# Designing a minibinder against sporulation protein YqfC

The target is sporulation protein YqfC from Clostridiaceae: MKRKLKHKISESLEMPKEVVLDIPCIRIIGTEEVEIENHKGIVEYNSNIVRVSSNIGTIQIKGENFIIKEISQDSIVLSGKVENVKLSNE

The starting minibinder: NNFELPAANLSPAEREAVIRELVQILIAIYPMIEEAARDPRNRREVARLRRRERRVIAAIRELRQ

The predicted pose of the binder on its target:
């Protein structure tokens, strides 16, 4: 608790940023676009369903006419008609 | 004759089909990375798989742009 408290304050300032970066962020714009950041990999992709893994479990997006607008190692932006978003626990 | 990227000759529908195939490659790579990463002695194999992942992502981005 002594020196560990000082470390805990320092780590909390760092850990919140690192925890946020490790936790996925899902942004939905109307029903036309979904952005997922900080995912751990793509599990399934076709025009009606996209699944990605993450630290909080599988993120599933169902809809129609999905296409990838942007992609990086840990992010994906989809366009298409978004009908359902499901978050499953690990 | 110009031996440039095949993407220049693809219809929009063909381009999307190629992107879908590249994403299937990504989907296959992620479990291989997970399996290899279970043993720290596989650092070179993990690095090789990550390089392939980056190349596939770059190919998708090139087709999208």
């Amino acid at each position: 608790m002594k020196r560990k408290l000082k470390h805990k304050i320092s780590e909390s300032l760092e850990m919140p940023k690192e925890v946020v970066l490790d936790i996925p962020c899902i942004r939905i714009i109307g029903t036309e676009e979904v952005e997922i950041e900080n995912h751990k990999g793509i599990v399934e992709y076709n025009s009606n369903i996209v699944r990605v893994s993450s630290n909080i479990g599988t993120i599933q997006i169902k809809g129609e006419n999905f296409i990838i607008k942007e992609i990086s190692q840990d992010s994906i932006v989809l366009s298409g008609k978004v009908e359902n978003v499901k978050l499953s626990n690990e | 004759n110009n031996f440039e990227l095949p993407a220049a000759n693809l219809s929009p529908a063909e381009r999307e089909a190629v992107i879908r195939e590249l994403v299937q490659i990504l989907i296959a790579i992620y479990p291989m990375i997970e399996e290899a990463a279970r043993d720290p002695r596989n650092r070179r194999e993990v690095a090789r798989l990550r390089r392939r992942e980056r190349r596939v992502i770059a190919a998708i981005r090139e087709l999208r742009q």

All structures and binding effects described here are computed, and none has been measured.

(1) Problem: What does Arg20Thr + Arg61Gln + Glu62Ile do to the starting binder? Arg20 rests on target Tyr45, Arg61 grazes target Ile71, and Glu62 has no steady partner. Solution: The mutant is a far poorer predicted binder, so the start remains the running best. It cannot be placed reliably on the target, leaving no contacts to show which swap is responsible.

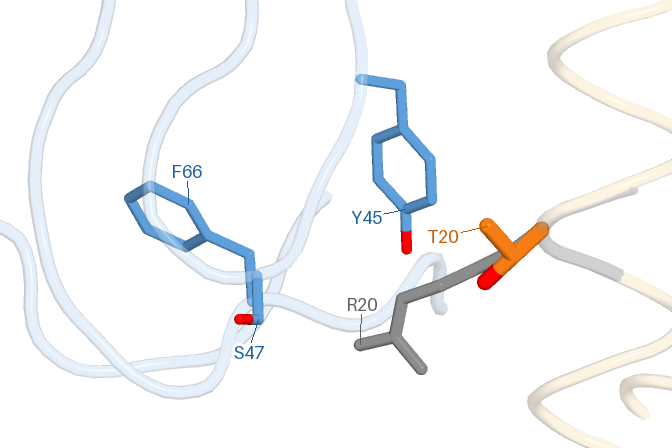
Arg20Thr is overlaid on the earlier pose, with the old side chain gray, the new one orange, and target Tyr45, Ser47 and Phe66 blue. In every panel, a dashed line is a polar contact in that particular model; the text goes by what most predictions agree on, which may be fewer bonds.

(2) Problem: How does the binder fare with Arg20Thr + Ile25Glu + Ala58Arg? Of the old residues, only Arg20 steadily touches the target, at Tyr45. Solution: It comes out ahead in the prediction and becomes the running best, carrying all three swaps forward. Thr20 still meets target Tyr45, while Glu25 and Arg58 stay out of the interface, so the contacts do not explain the gain.

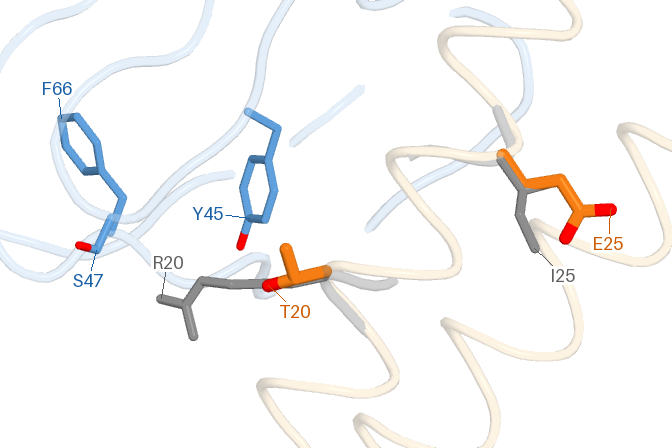
Arg20Thr and Ile25Glu are shown with target Tyr45, Ser47 and Phe66.

(3) Problem: Binder Ile27 lies against target Ile42, Val43 and Glu44, Ile57 against target Ile71, Ser72 and Gln73, and Ile60 against target Ile71. What follows from Ile27Arg + Ile57Tyr + Ile60Val? Solution: The modelled interaction gets much weaker, and no dependable binding position emerges. Adding charge at one hydrophobic contact while resizing the others probably spoils the fit, though the effects cannot be separated.

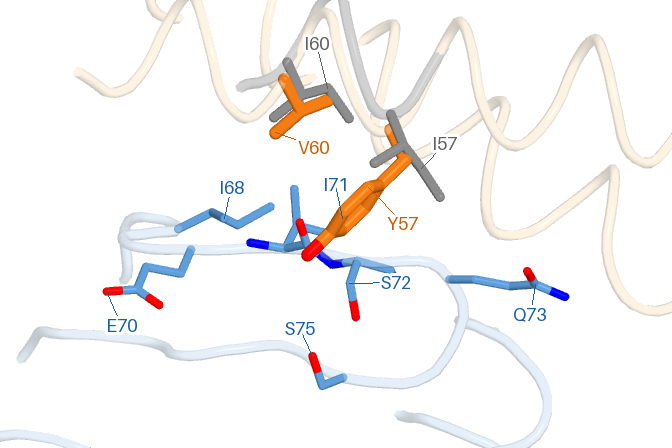
Ile57Tyr and Ile60Val are overlaid on the earlier pose near target Ile71, Ser72 and Gln73.

(4) Problem: What about Ile27Lys + Glu53Asp + Arg61Asn? Binder Ile27 covers target Ile42 through Glu44, Glu53 brushes target Gln73, and Arg61 leans on target Ile71 and hydrogen-bonds to its backbone. Solution: The predicted effect is strongly negative, with no convincing complex. Burying lysine's charge against hydrophobic residues is a plausible cause, but the other swaps may contribute.

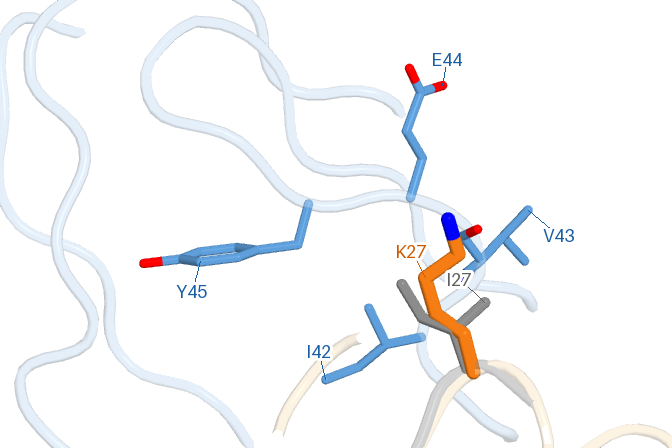
Ile27Lys is overlaid on the earlier pose beside target Ile42, Val43, Glu44 and Tyr45.

(5) Problem: What does Arg61Gln do alone, given that this binder arginine both touches target Ile71 and bonds to its backbone? Solution: Predicted binding is essentially unchanged, and the running best keeps Arg61. Glutamine gives up the packing but preserves the hydrogen bond, suggesting that a positive charge is unnecessary here.

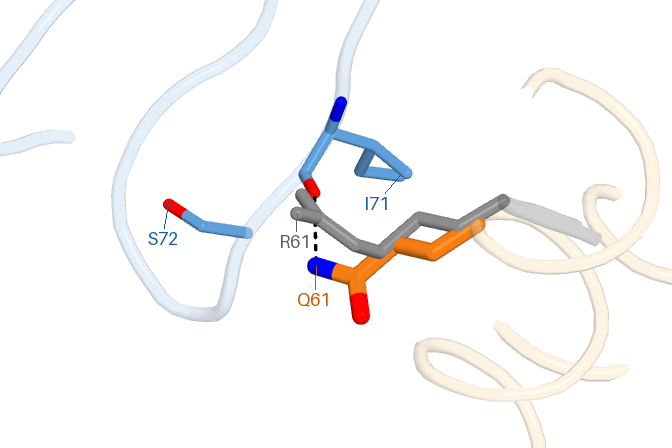
Arg61Gln appears beside target Ile71 and Ser72.

(6) Problem: How does Ile27Trp play out where the binder meets target Ile42, Val43 and Glu44? Solution: The mutant comes out far behind in the prediction and finds no reliable placement. This single swap shows that position 27 is sensitive. Tryptophan is also hydrophobic, so its size or shape is the likely obstacle.

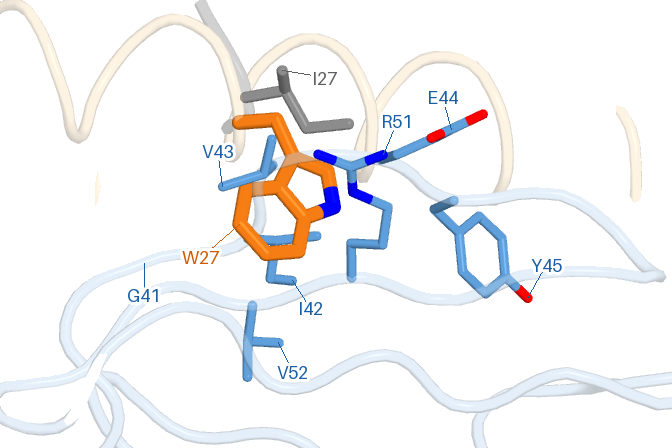
Ile27Trp is overlaid on the earlier pose among target Gly41 through Tyr45, Arg51 and Val52.

(7) Problem: What happens with Glu53His + Ile57Gln + Arg64Tyr on the binder's second helix? Glu53 skims target Gln73, Ile57 covers target Ile71 through Gln73, and Arg64 touches target Lys69 and bonds to the backbone of target Ile68. Solution: This is a much poorer predicted binder. His53 has no steady contact, Gln57 leaves target Gln73 but bonds to the backbone of target Ser72, and Tyr64 keeps the backbone bond. Binder Val23 and Leu26 gain packing, while Glu16 loses target Ile67 and Arg61 loses its hydrogen bond. The new contacts may not repay the loss of a hydrophobic side chain at 57, though that swap is not isolated.

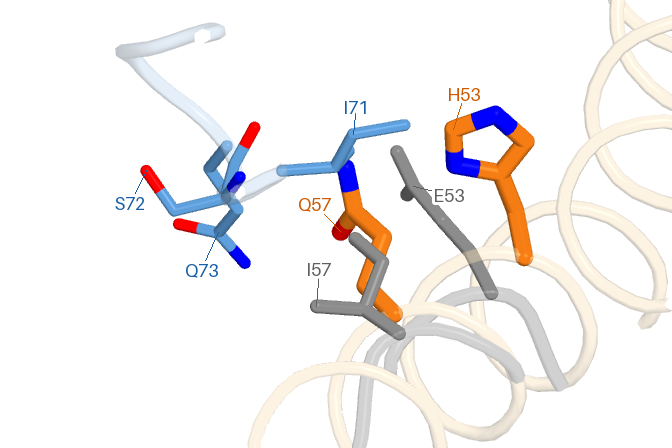
Ile57Gln and Glu53His are drawn with target Ile71, Ser72 and Gln73.

(8) Problem: Binder Leu26 grazes target Ile42 and Ile71, Ile27 spans target Ile42 through Glu44, and Glu53 just reaches target Gln73. What does Leu26Phe + Ile27Val + Glu53Asp bring? Solution: The modelled interaction gets far weaker. Phe26 settles onto both target isoleucines, and binder Tyr30 gains target Val43 and Ser53. However, Val27 loses target Glu44, binder Val23 loses target Ile42, and Asp53 falls out of contact. A larger residue next to a smaller one may shift how the helix sits.

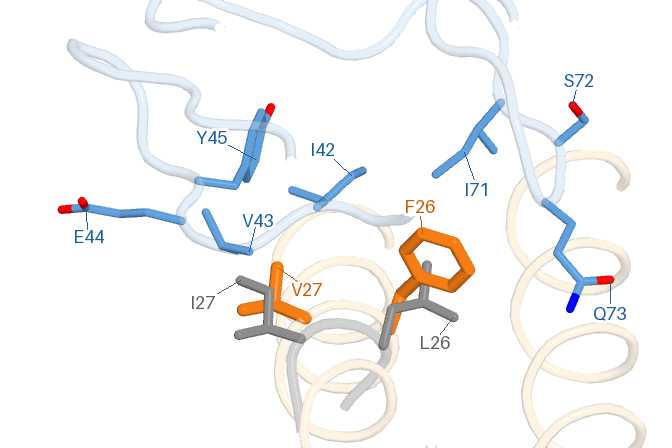
Ile27Val and Leu26Phe are shown with target Ile42 through Tyr45 and Ile71 through Gln73.

(9) Problem: What comes of Asn1Ser + Arg44Ala + Ala47Arg, at binder positions with no lasting target contact? Solution: The mutant comes out about level in the prediction and is not kept. The new residues also stay clear of the target, which probably explains the lack of effect.

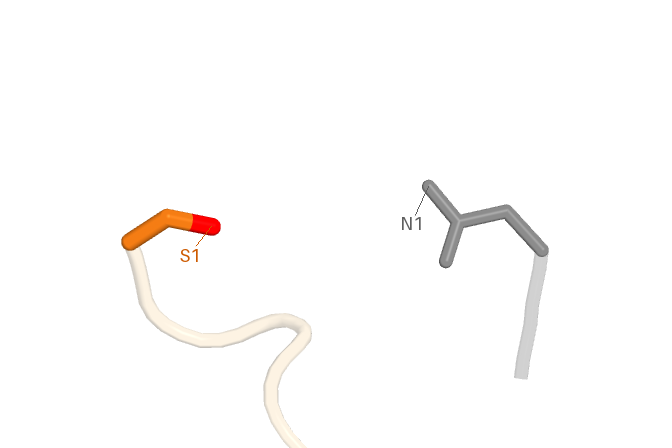
Asn1Ser is shown with the old binder overlaid on the new pose and no target residue near enough to draw.

(10) Problem: How does Glu16Leu + Leu26Ser + Arg64Lys compare? Binder Glu16 rests on target Ile67, Leu26 brushes target Ile42 and Ile71, and Arg64 engages target Lys69 and the backbone of target Ile68. Solution: The predicted effect is negative. Lys64 retains the backbone bond, but Leu16 and Ser26 make no steady contact. Binder Thr20 and Val23 lose packing while Ile27 and Tyr30 gain some, hinting that the early part of the first helix loosens.

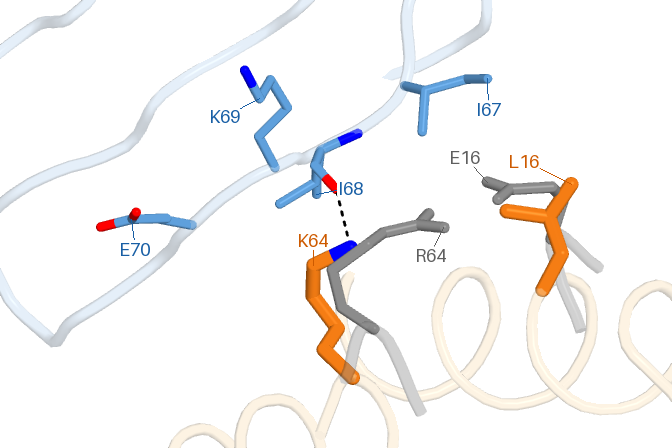
Arg64Lys and Glu16Leu appear with target Ile67, Ile68, Lys69 and Glu70.

(11) Problem: Binder Tyr30 sits on target Gly41 and Ile42. What happens when Tyr30Phe removes its hydroxyl? Solution: The mutant is a better predicted binder and becomes the running best. Phe30 contacts target Lys40, Gly41, Val43 and Ser53, and binder Ile27 now reaches target Tyr45, although Glu16 eases off target Ile67. With no hydroxyl needing water or a bonding partner, the ring may settle more fully into this patch.

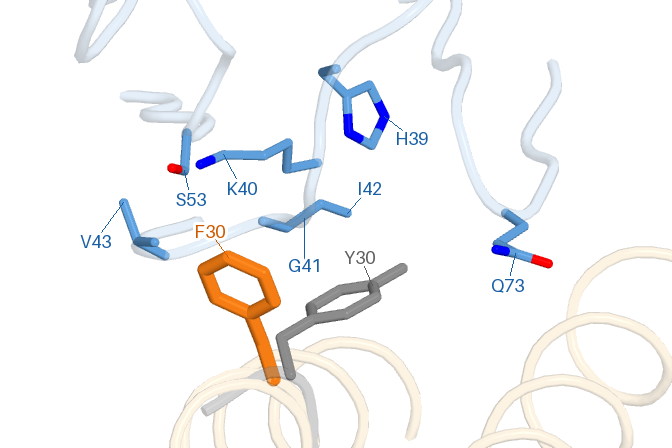
Tyr30Phe is shown among target His39 through Val43, Ser53 and Gln73.

(12) Problem: What is the effect of Glu16Gln + Glu34Gly + Ile57Val? Binder Glu16 skims target Ile67, Glu34 forms a salt bridge with target Lys40, and Ile57 lies along target Ile71 through Gln73. Solution: The mutant falls far behind in the prediction, and its position on the target is uncertain. Glycine cannot form the salt bridge and tends to destabilize helices, while valine offers less packing surface. Either could contribute.

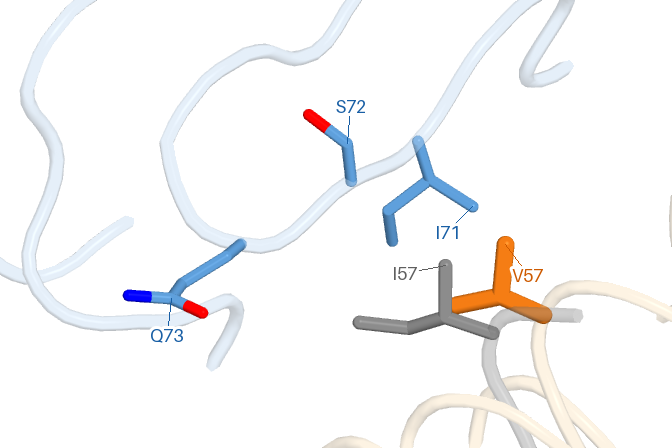
Ile57Val is drawn beside target Ile71, Ser72 and Gln73.

(13) Problem: Where does Phe30Tyr + Ala37Gln + Ala47Arg lead? Binder Phe30 touches target Lys40, Gly41, Val43 and Ser53, and neither alanine has a steady partner. Solution: The modelled interaction gets weaker. Tyr30 returns to target Gly41 and Ile42, and binder Ile27 loses target Tyr45. Gln37 and Arg47 remain outside the interface, so the restored hydroxyl is the likeliest cause.

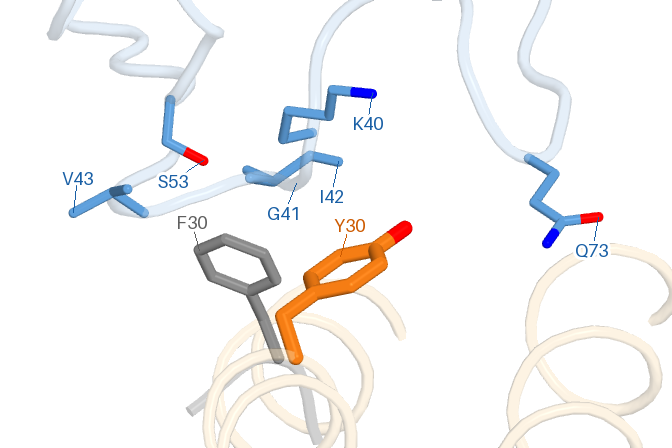
Phe30Tyr appears with target Lys40 through Val43, Ser53 and Gln73.

(14) Problem: What if Phe30Ile puts a branched chain where the binder's ring meets target Lys40, Gly41, Val43 and Ser53? Solution: The result is a poorer predicted binder. Ile30 reaches only target Gly41 and Ile42, and binder Ile27 slips off target Tyr45. Hydrophobicity alone seems insufficient without the ring's broad face.

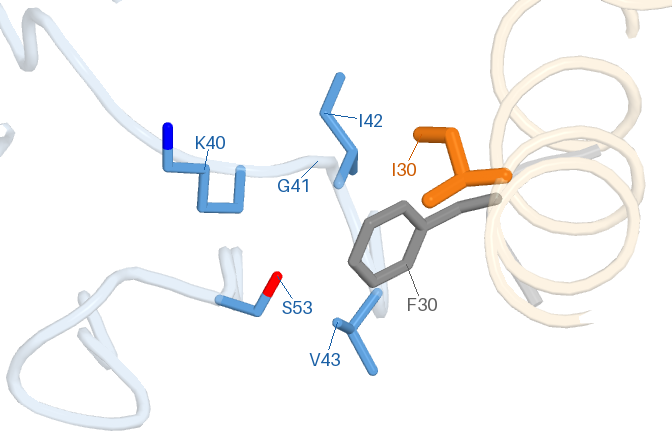
Phe30Ile is shown against target Lys40 through Val43 and Ser53.

(15) Problem: In the running best, Arg61 bonds to the backbone of target Ile71 and touches target Ser72. What does Arg61Ile do? Solution: The predicted effect is about neutral, and Arg61 stays. Ile61 only grazes target Ile71, and binder Ile27 loses target Tyr45. Even the hydrogen bond that glutamine preserved appears dispensable.

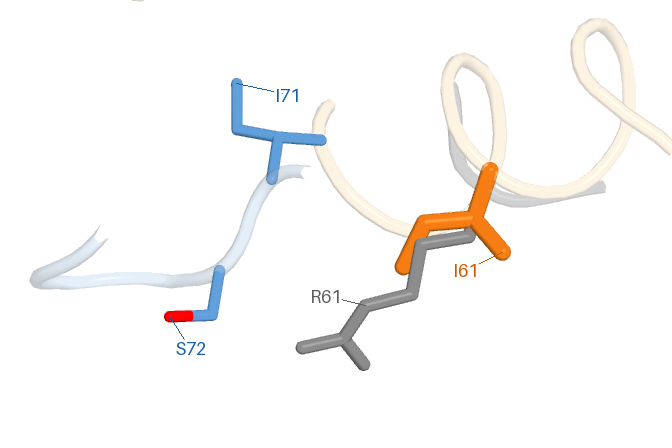
Arg61Ile is drawn next to target Ile71 and Ser72.

(16) Problem: How does Gln24Ile + Ile27Gln + Phe30Tyr fare? Binder Gln24 bonds to the backbone of target Tyr45, Ile27 spans target Ile42 through Tyr45, and Phe30 covers target Lys40, Gly41, Val43 and Ser53. Solution: The predicted effect is large and negative, with no trustworthy arrangement of the complex. Removing a hydrogen-bonding side chain and making position 27 polar probably add to the cost of tyrosine at 30.

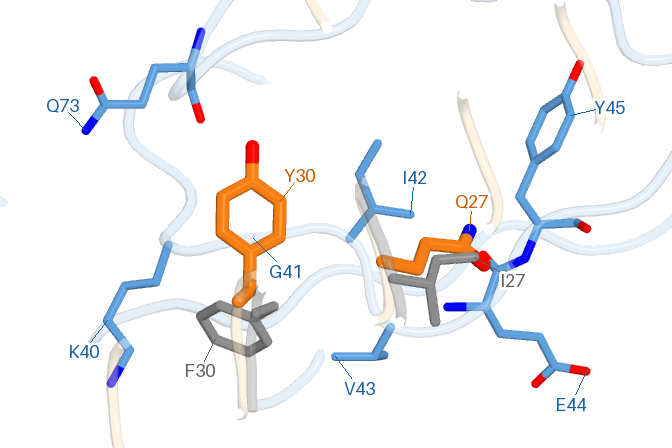
Phe30Tyr and Ile27Gln are overlaid on the earlier pose near target Lys40 through Tyr45 and Gln73.

(17) Problem: Binder Glu53 makes only glancing contact with target Gln73. What follows from Glu53Leu? Solution: The mutant comes out behind in the prediction. Leu53 does press against target Gln73, and binder Glu16 regains target Ile67. But Phe30 trades target Lys40 and Val43 for Ile42, and Ile27 loses target Tyr45. The local gain apparently disturbs the fit of the other helix.

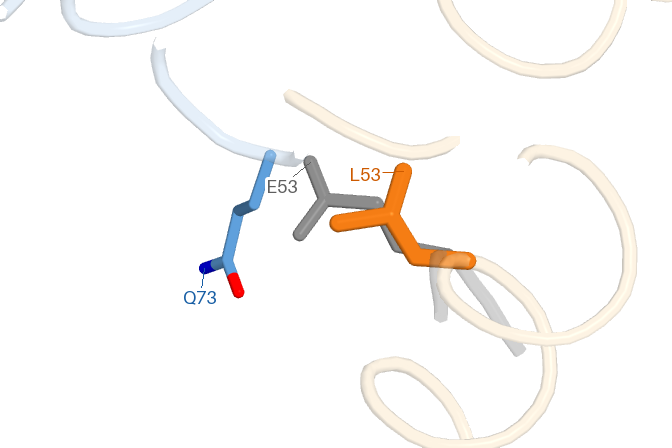
Glu53Leu appears beside target Gln73.

(18) Problem: What does Phe30Val do at the binder's contact with target Lys40, Gly41, Val43 and Ser53? Solution: The modelled interaction weakens. Val30 merely brushes target Lys40 and Gly41, and binder Ile27 loses target Tyr45, although Glu16 regains target Ile67. Valine is probably too short to cover the patch.

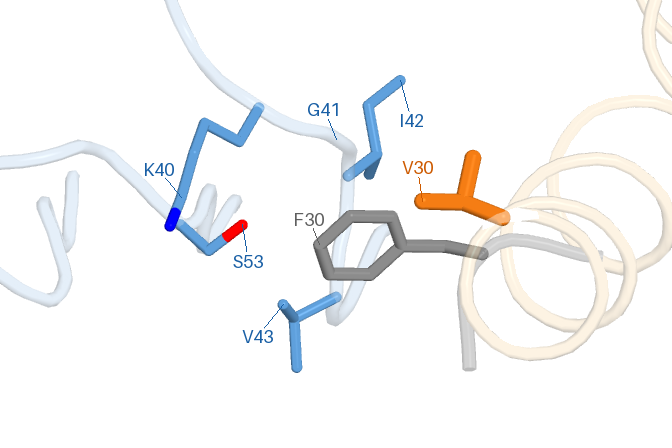
Phe30Val is shown with target Lys40 through Val43 and Ser53.

The overall best is mutant 11, a far better predicted binder than the start, with a confidently modelled interface. It carries Arg20Thr + Ile25Glu + Tyr30Phe + Ala58Arg: NNFELPAANLSPAEREAVITELVQELIAIFPMIEEAARDPRNRREVARLRRRERRVIRAIRELRQ

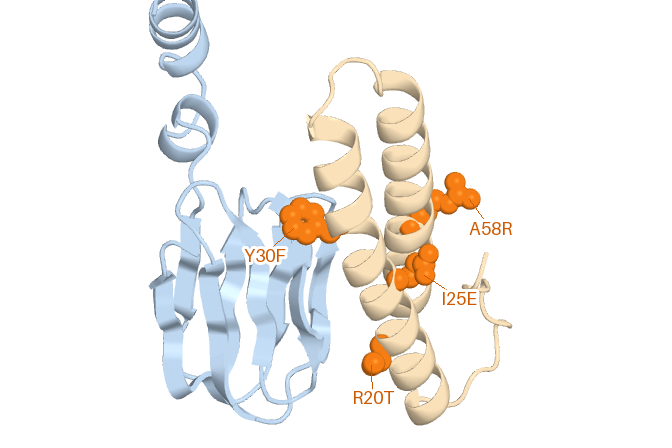
The whole final complex shows the target in pale blue and the binder in pale orange, with side chains that differ from the start as orange spheres.

What does this target want from a binder? The predictions favor hydrophobic side chains on two helices, fitted against the target strands at Lys40 through Tyr45 and Ile67 through Ser72. On the binder's first helix, they favor isoleucine at 27, where every mutant with a replacement does far worse, though only tryptophan is tested alone. At 30 they prefer phenylalanine to tyrosine, isoleucine or valine. Binder Val23, Ile57 and Ile60 extend the packing, Gln24 and Arg64 bond to the target backbone, and Glu34 pairs with target Lys40, but none of these is tested by a single swap.

Binder position 61 tolerates glutamine or isoleucine, and the swaps at 20, 25 and 58 are supported only as a group. The predictions argue against great bulk at 27, probably against charge or polarity there, and against leucine at 53, whose added contact appears to come at the expense of Ile27 and Phe30.